Redesigning a nanobody against a DUF6894 protein

The target was a DUF6894 domain-containing protein from Caulobacter flavus.

Target sequence: MCSRLSQELRVALYFFHTETADSLADEDGVELPSCIAACEMAIKVAGELMRDGASTFWATRPWKVTVTDGKGLILLEIEICGYAAPAFPH

Starting nanobody, numbered sequentially along the chain: QVQLVESGGGLVQAGGSLRLSCAASGRSFDLLNIAWFRQAPGKEREFVAAVLWRGRTYYADSVKGRFTISRDNAKNTVFLQMNSLKPEDTAVYYCAARSFSSRSLDESDFDYWGQGTQVTVSS

The two are predicted to dock like this:
Amino acid sequence: MCSRLSQELRVALYFFHTETADSLADEDGVELPSCIAACEMAIKVAGELMRDGASTFWATRPWKVTVTDGKGLILLEIEICGYAAPAFPH
Amino acid sequence: QVQLVESGGGLVQAGGSLRLSCAASGRSFDLLNIAWFRQAPGKEREFVAAVLWRGRTYYADSVKGRFTISRDNAKNTVFLQMNSLKPEDTAVYYCAARSFSSRSLDESDFDYWGQGTQVTVSS
């Protein structure tokens, strides 16, 4: 996680790449006031993907949200997966 | 779910200006793509402008240079600044929204719609 001091010093461009049923590279980026804001945005992105893609998740898992800076350096990744327990019918 | 409420419509003389607002509630606003559409009496609804969640904007050719769309994520609000208004801009203006994960700006891909606000431009 980014430090609070880093947050105070930077507005920067962050890129949010998603891998679900397809791979979608973020070519535009988002200006955010800190890396903490970018971490929070990544969680929101993951949540919205799960909400919107509930019917396809089990066939296309795992899903991934990757945050990079303008040079392509990976800052964080969220991987979303699930597993059916043996008791699950089918 | 998302609820959208338009405001700022009214009567204005040709050449004048008007600022529409679209207040959103419910789902996370900062991940919504928001667009304005308009419908004049007896015509099909047409695209006016959009602002994507990342901030990228799009405009119909008929309004480029006259209208400016913007968003304020702190206030969960999208604005449409309409300058140099013409009588042909008279219409009901609708705010529409959809999830960031959809890439189309086609009217049929917008899931949430406001009630509309009337804009009337007198000559």

All structures and binding outcomes here are computational estimates, and none was measured.

With Arg27Lys, Arg54Tyr, Phe100Asn and Arg103Leu applied to the nanobody, predicted binding was reduced, and the starting design remained the incumbent, the best so far. Arg27 in CDR1 and Arg54 in CDR2 had formed salt bridges with the target's Glu48 and Asp26, while Phe100 and Arg103 in CDR3 had supplied packing. The candidate could not be placed reliably, so its new contacts were unknown.

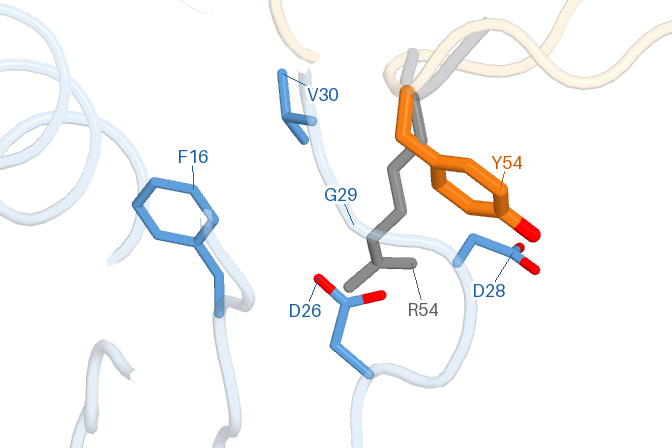
Arg54Tyr overlaid on the incumbent's pose near target Phe16, Asp26 and Val30, with the old side chain gray, the new one orange and target residues blue. Here and below, any dashes link polar atoms that lie close in one sampled model; some don't hold up in repeat predictions, and the text doesn't count them.

The candidate carrying Arg27Tyr, Ser28Asn, Phe100Thr and Ser101Thr was classed as affinity-reducing in the prediction. It gave up Arg27's positive charge and the Phe100 ring, which had rested on the target's helical Val45, Glu48 and Leu49. No dependable complex emerged, and no single change could be blamed.

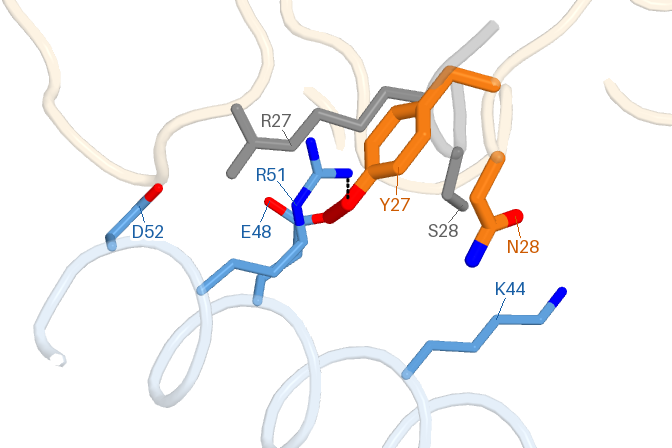
Arg27Tyr and Ser28Asn beside target Lys44, Glu48, Arg51 and Asp52.

Phe100Gln was examined alone, and it diminished predicted binding. The target's Val45 and Leu49 offer a greasy surface that suits an aromatic ring. A flexible, polar glutamine probably covered it poorly, and the model no longer found a convincing placement.

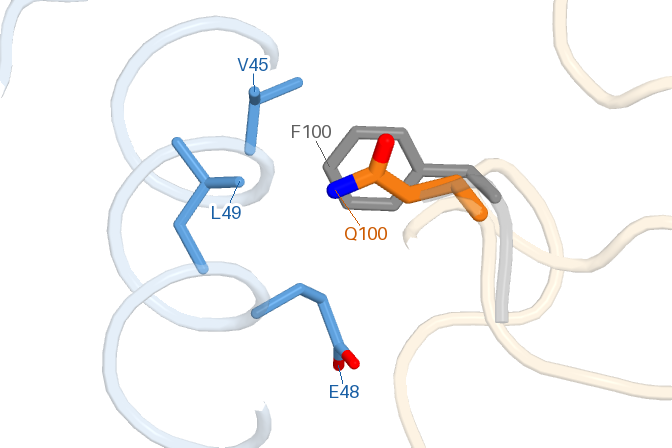
Phe100Gln with target Val45, Glu48 and Leu49.

With Arg27Tyr, Asp30Leu, Arg54Tyr and Arg56Lys applied, binding was expected to weaken. The original residues had formed salt bridges with the target's Glu48, Lys44, Asp26 and Asp28, respectively. Only the lysine retained a charge, so lost electrostatic pairing was a plausible cause, although the new geometry was uncertain.

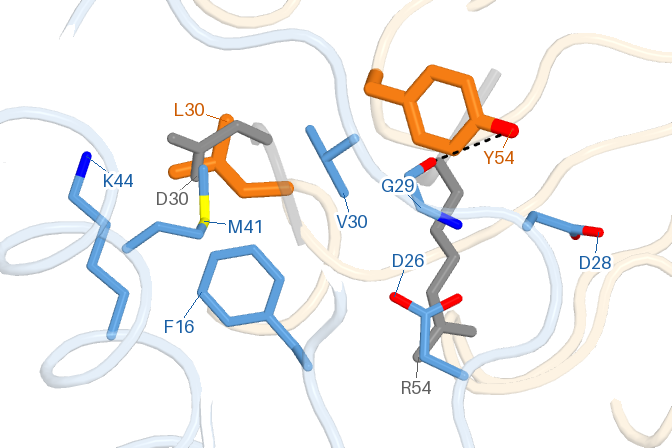
Arg54Tyr and Asp30Leu near target Asp26, Val30, Met41 and Lys44.

Arg56Glu fell into the affinity-reducing class by computation. This CDR2 arginine had paired with Asp28 in an acidic target loop. Reversing its charge presumably turned attraction into repulsion, though no trustworthy structure was available to show it.

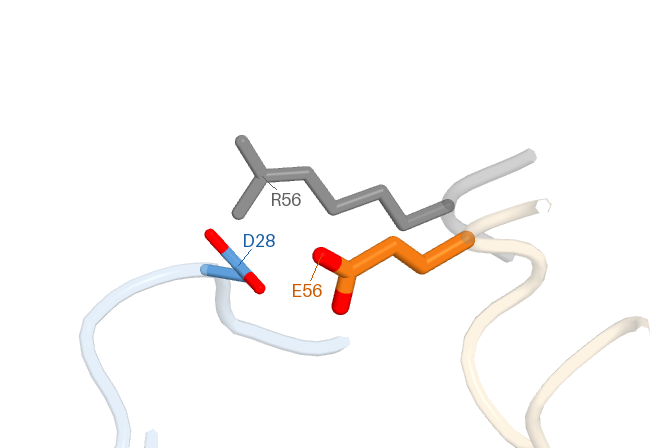
Arg56Glu with target Asp28.

Next came Asp30Ser, Arg54Asn, Ser99Gly and Phe100Tyr, which together diminished modelled binding. They removed the charges facing the target's Lys44 and Asp26 and the Ser99 hydroxyl that had hydrogen-bonded to its Asp52. Tyrosine preserved a ring at position 100, but with the complex unresolved, its own effect was unreadable.

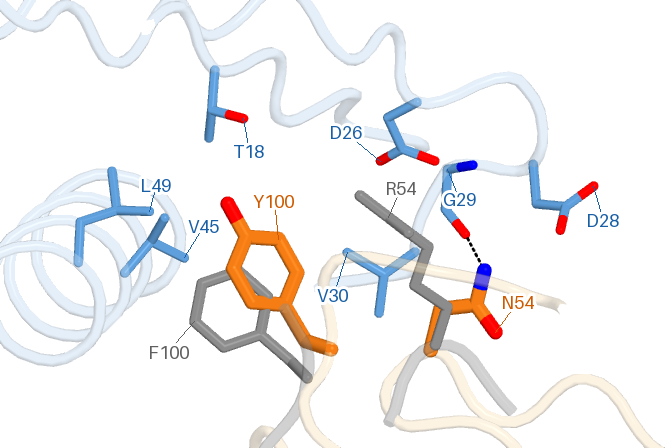
Phe100Tyr and Arg54Asn near target Asp26, Val30, Val45 and Leu49.

With Arg27Glu, Trp53Gln, Arg54Trp and Phe100Met applied, predicted binding fell. Trp53 in CDR2 had lain against the target's Val30 and Met41, a hydrophobic patch ill suited to glutamine, and Glu27 introduced an acid where the target's Glu48 had met a base. Either might have hurt, but no clear binding arrangement was obtained.

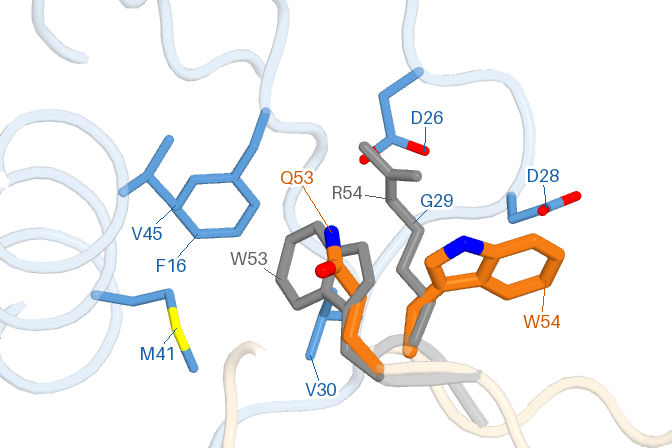
Arg54Trp and Trp53Gln overlaid on the incumbent's pose near target Phe16, Asp26, Val30 and Met41.

The combination of Arg56Tyr, Ser99Asn, Phe100Leu and Ser101Gly was computed to be affinity-reducing. It replaced both serines that had hydrogen-bonded to the target's Asp52 and removed Arg56's charge. Leucine kept position 100 hydrophobic, yet the set as a whole failed to settle convincingly on the target.

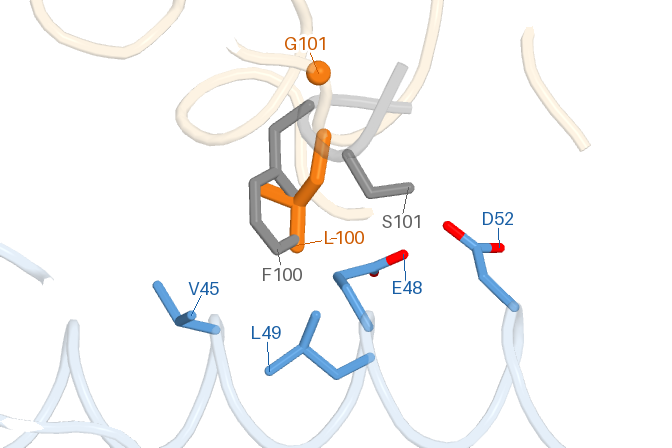
Phe100Leu and Ser101Gly beside target Val45, Glu48, Leu49 and Asp52.

Ser28Thr, Tyr58His, Ser102Gly and Ser104Gly were examined together and left predicted binding about the same, so the incumbent stayed. Ser28 in CDR1 had only grazed the target, whereas threonine hydrogen-bonded to its Glu48. The other changed positions made no lasting contact before or after. Elsewhere, Ser101 lost its bond to target Asp52 and Arg103 left target Leu24, perhaps cancelling the gain.

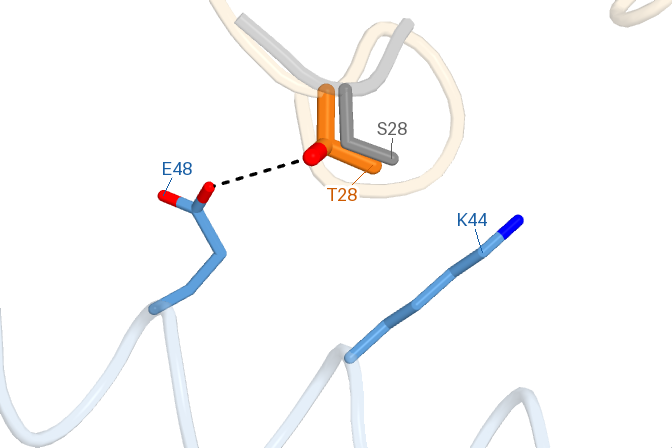
Ser28Thr with target Lys44 and Glu48.

With Arg54Thr applied, predicted binding was greatly enhanced, and this candidate became the incumbent. Arginine had reached the target's Phe16 backbone, Asp26 and Val30. Threonine instead hydrogen-bonded to target Asp28 and nestled against both it and Val30. The nanobody's Arg56 now also leaned on Asp28, and Arg103 formed a salt bridge with it, although Ser101's bond to target Asp52 disappeared. A compact side chain with a hydroxyl and a methyl apparently let the loops fit together better, which was worth more than the original salt bridge.

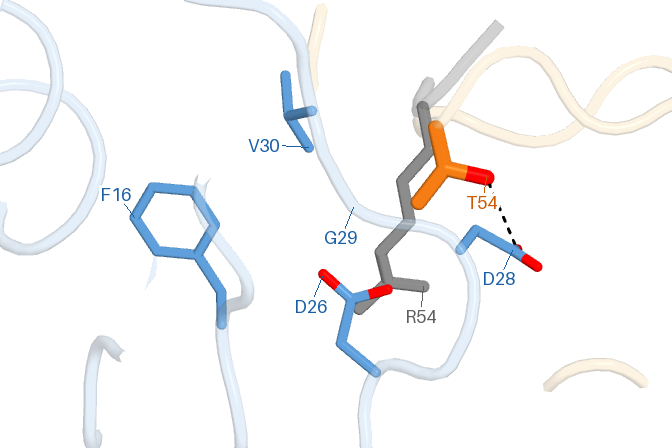
Arg54Thr among target Phe16, Asp26, Asp28, Gly29 and Val30.

The candidate adding Ser28Thr, Asp30Glu, Ser102Gly and Ser104Gly was classed as affinity-enhancing in the prediction and took over as incumbent. The longer Glu30 kept the salt bridge to target Lys44, Thr28 only brushed target Lys44 and Glu48, and neither glycine held a steady contact. Arg103 even lost its bridge to target Asp28. These contacts did not explain the gain.

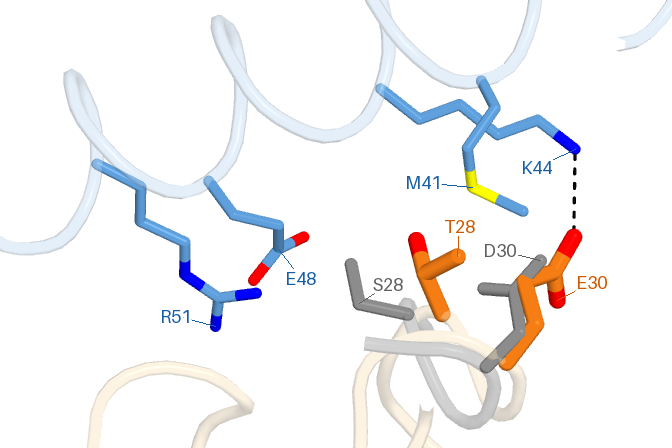
Asp30Glu and Ser28Thr near target Met41, Lys44, Glu48 and Arg51.

Leu31Phe was then examined, and it diminished expected binding. In CDR1, leucine had sat against the target's helical Lys44, Val45 and Glu48. Phenylalanine kept those neighbours and also reached Met41, but the nanobody's Thr54 lost its hydrogen bond to target Asp28. The bulkier ring may have nudged the nanobody out of its best fit, so leucine stayed.

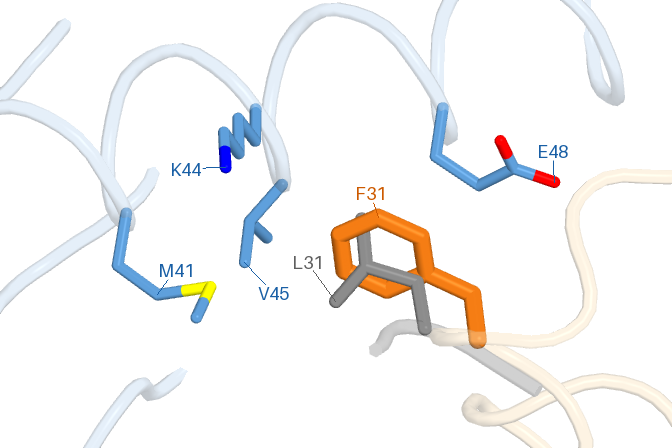
Leu31Phe against target Met41, Lys44, Val45 and Glu48.

With Arg27Pro, Thr54Asp, Ser99Trp and Arg103Gln applied, predicted binding was sharply reduced. In the incumbent, Arg27 bridged the target's Glu48 and Asp52, which proline could not do. Asp54 brought negative charge to a position facing target Asp28, and tryptophan replaced a small hydrogen-bonding serine with considerable bulk. Without a credible complex, these remained possible causes only.

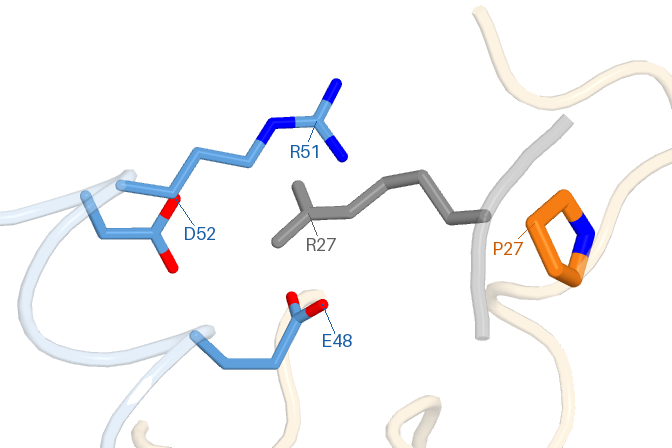
Arg27Pro overlaid on the incumbent's pose beside target Glu48, Arg51 and Asp52.

Leu52Arg, Arg98Gln, Ser101Thr and Glu107Pro together were computed to be affinity-enhancing, and all were carried into a new incumbent. Leu52 in CDR2 had scarcely reached the target's Asp28, whereas arginine formed a salt bridge with it. Thr101 rested on target Leu24, where serine had made no stable contact. Thr54 also gained contact with target Gly29, and Arg103 hydrogen-bonded to the backbone of target Ala25. Positions 98 and 107 remained without steady contacts. A fuller grip on the acidic loop was a likely explanation, though no change was tested separately.

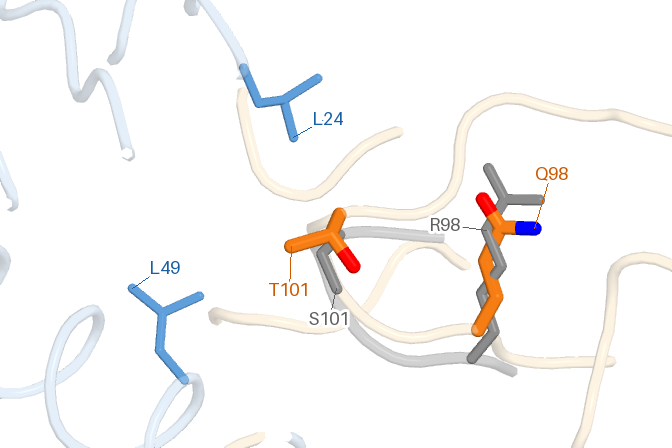
Ser101Thr and Arg98Gln shown with target Leu24 and Leu49.

Arg27Tyr, Thr28Val, Thr54Tyr and Phe100Leu were examined as a set, and they diminished modelled binding severely. Thr28 by now hydrogen-bonded to the target's Glu48, a role that valine, similar in shape but without a hydroxyl, could not fill. Tyrosine was also much larger than the closely fitted Thr54, and both Arg27's charge and Phe100's ring were gone. The candidate's placement was too uncertain to separate these effects.

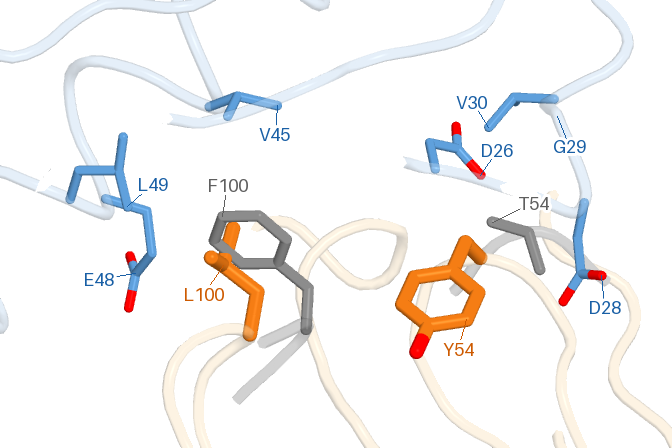
Thr54Tyr and Phe100Leu near target Asp28, Gly29, Val30, Val45 and Leu49.

With Arg52Ile, Arg56Lys, Phe100Gly and Arg103Tyr applied, expected binding dropped steeply. All three arginines had engaged the target loop running from Leu24 to Asp28, while glycine left no side chain to cover the target's Val45 and Leu49. Both regions were probably weakened at once, and no reliable complex was found.

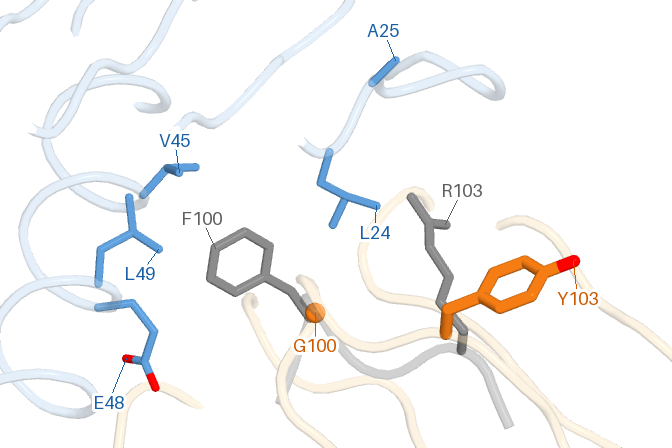
Phe100Gly and Arg103Tyr near target Leu24, Ala25, Val45, Glu48 and Leu49.

Arg27Tyr on its own was classed as affinity-reducing in the prediction. Arginine had formed salt bridges with the target's Glu48 and Asp52 and lain alongside its Arg51, whereas tyrosine merely skimmed Glu48 and Arg51. Pairing with the acids apparently outweighed any repulsion between the neighbouring arginines, and Arg27 was retained.

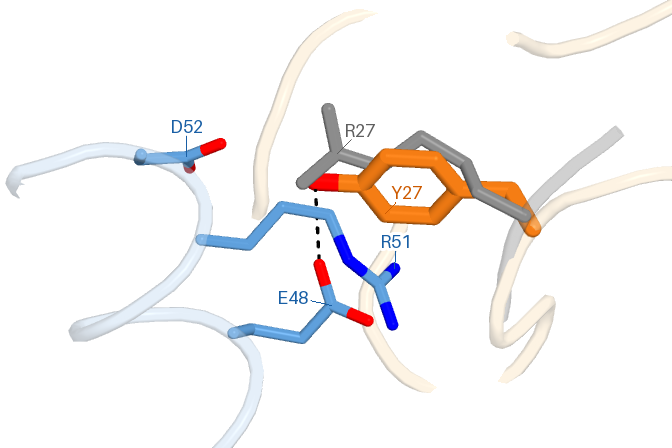
Arg27Tyr with target Glu48, Arg51 and Asp52.

The best design overall combined Ser28Thr, Asp30Glu, Leu52Arg, Arg54Thr, Arg98Gln, Ser101Thr, Ser102Gly, Ser104Gly and Glu107Pro. It was predicted to bind far better than the starting nanobody, with moderate confidence in the modelled interface.

Final sequence: QVQLVESGGGLVQAGGSLRLSCAASGRTFELLNIAWFRQAPGKEREFVAAVRWTGRTYYADSVKGRFTISRDNAKNTVFLQMNSLKPEDTAVYYCAAQSFTGRGLDPSDFDYWGQGTQVTVSS

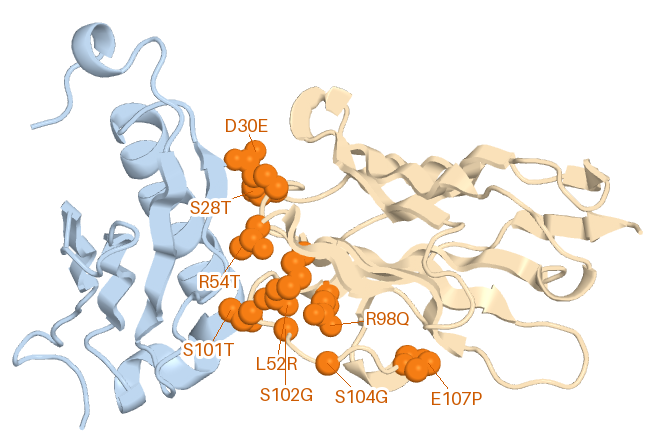
The final complex, with the target pale blue, the nanobody pale orange and side chains that differ from the start as orange spheres.

Along the target's helical surface, the predictions favored hydrophobic packing bordered by complementary charges. The nanobody's Phe100 covered target Val45 and Leu49, Leu31 fitted beside them, and Trp53 spanned target Phe16, Val30, Met41 and Val45. Around these, the models favored arginine at nanobody position 27 for the target's Glu48 and Asp52, an acid at 30 for its Lys44, and small hydroxyl side chains at 28 and 99.

At the target's acidic loop, they favored a compact threonine at nanobody position 54, with arginines at 52 and 56 pairing with target Asp28. Thr101 and Arg103 completed the contact around target Leu24 and Ala25.

The clearest things to avoid, each predicted to weaken binding on its own, were polar glutamine at nanobody position 100, negative glutamate at 56, bulky phenylalanine at 31 and uncharged tyrosine at 27. Single changes supported those preferences and the threonine at 54, while the rest depended on modelled contacts and grouped changes and were less certain.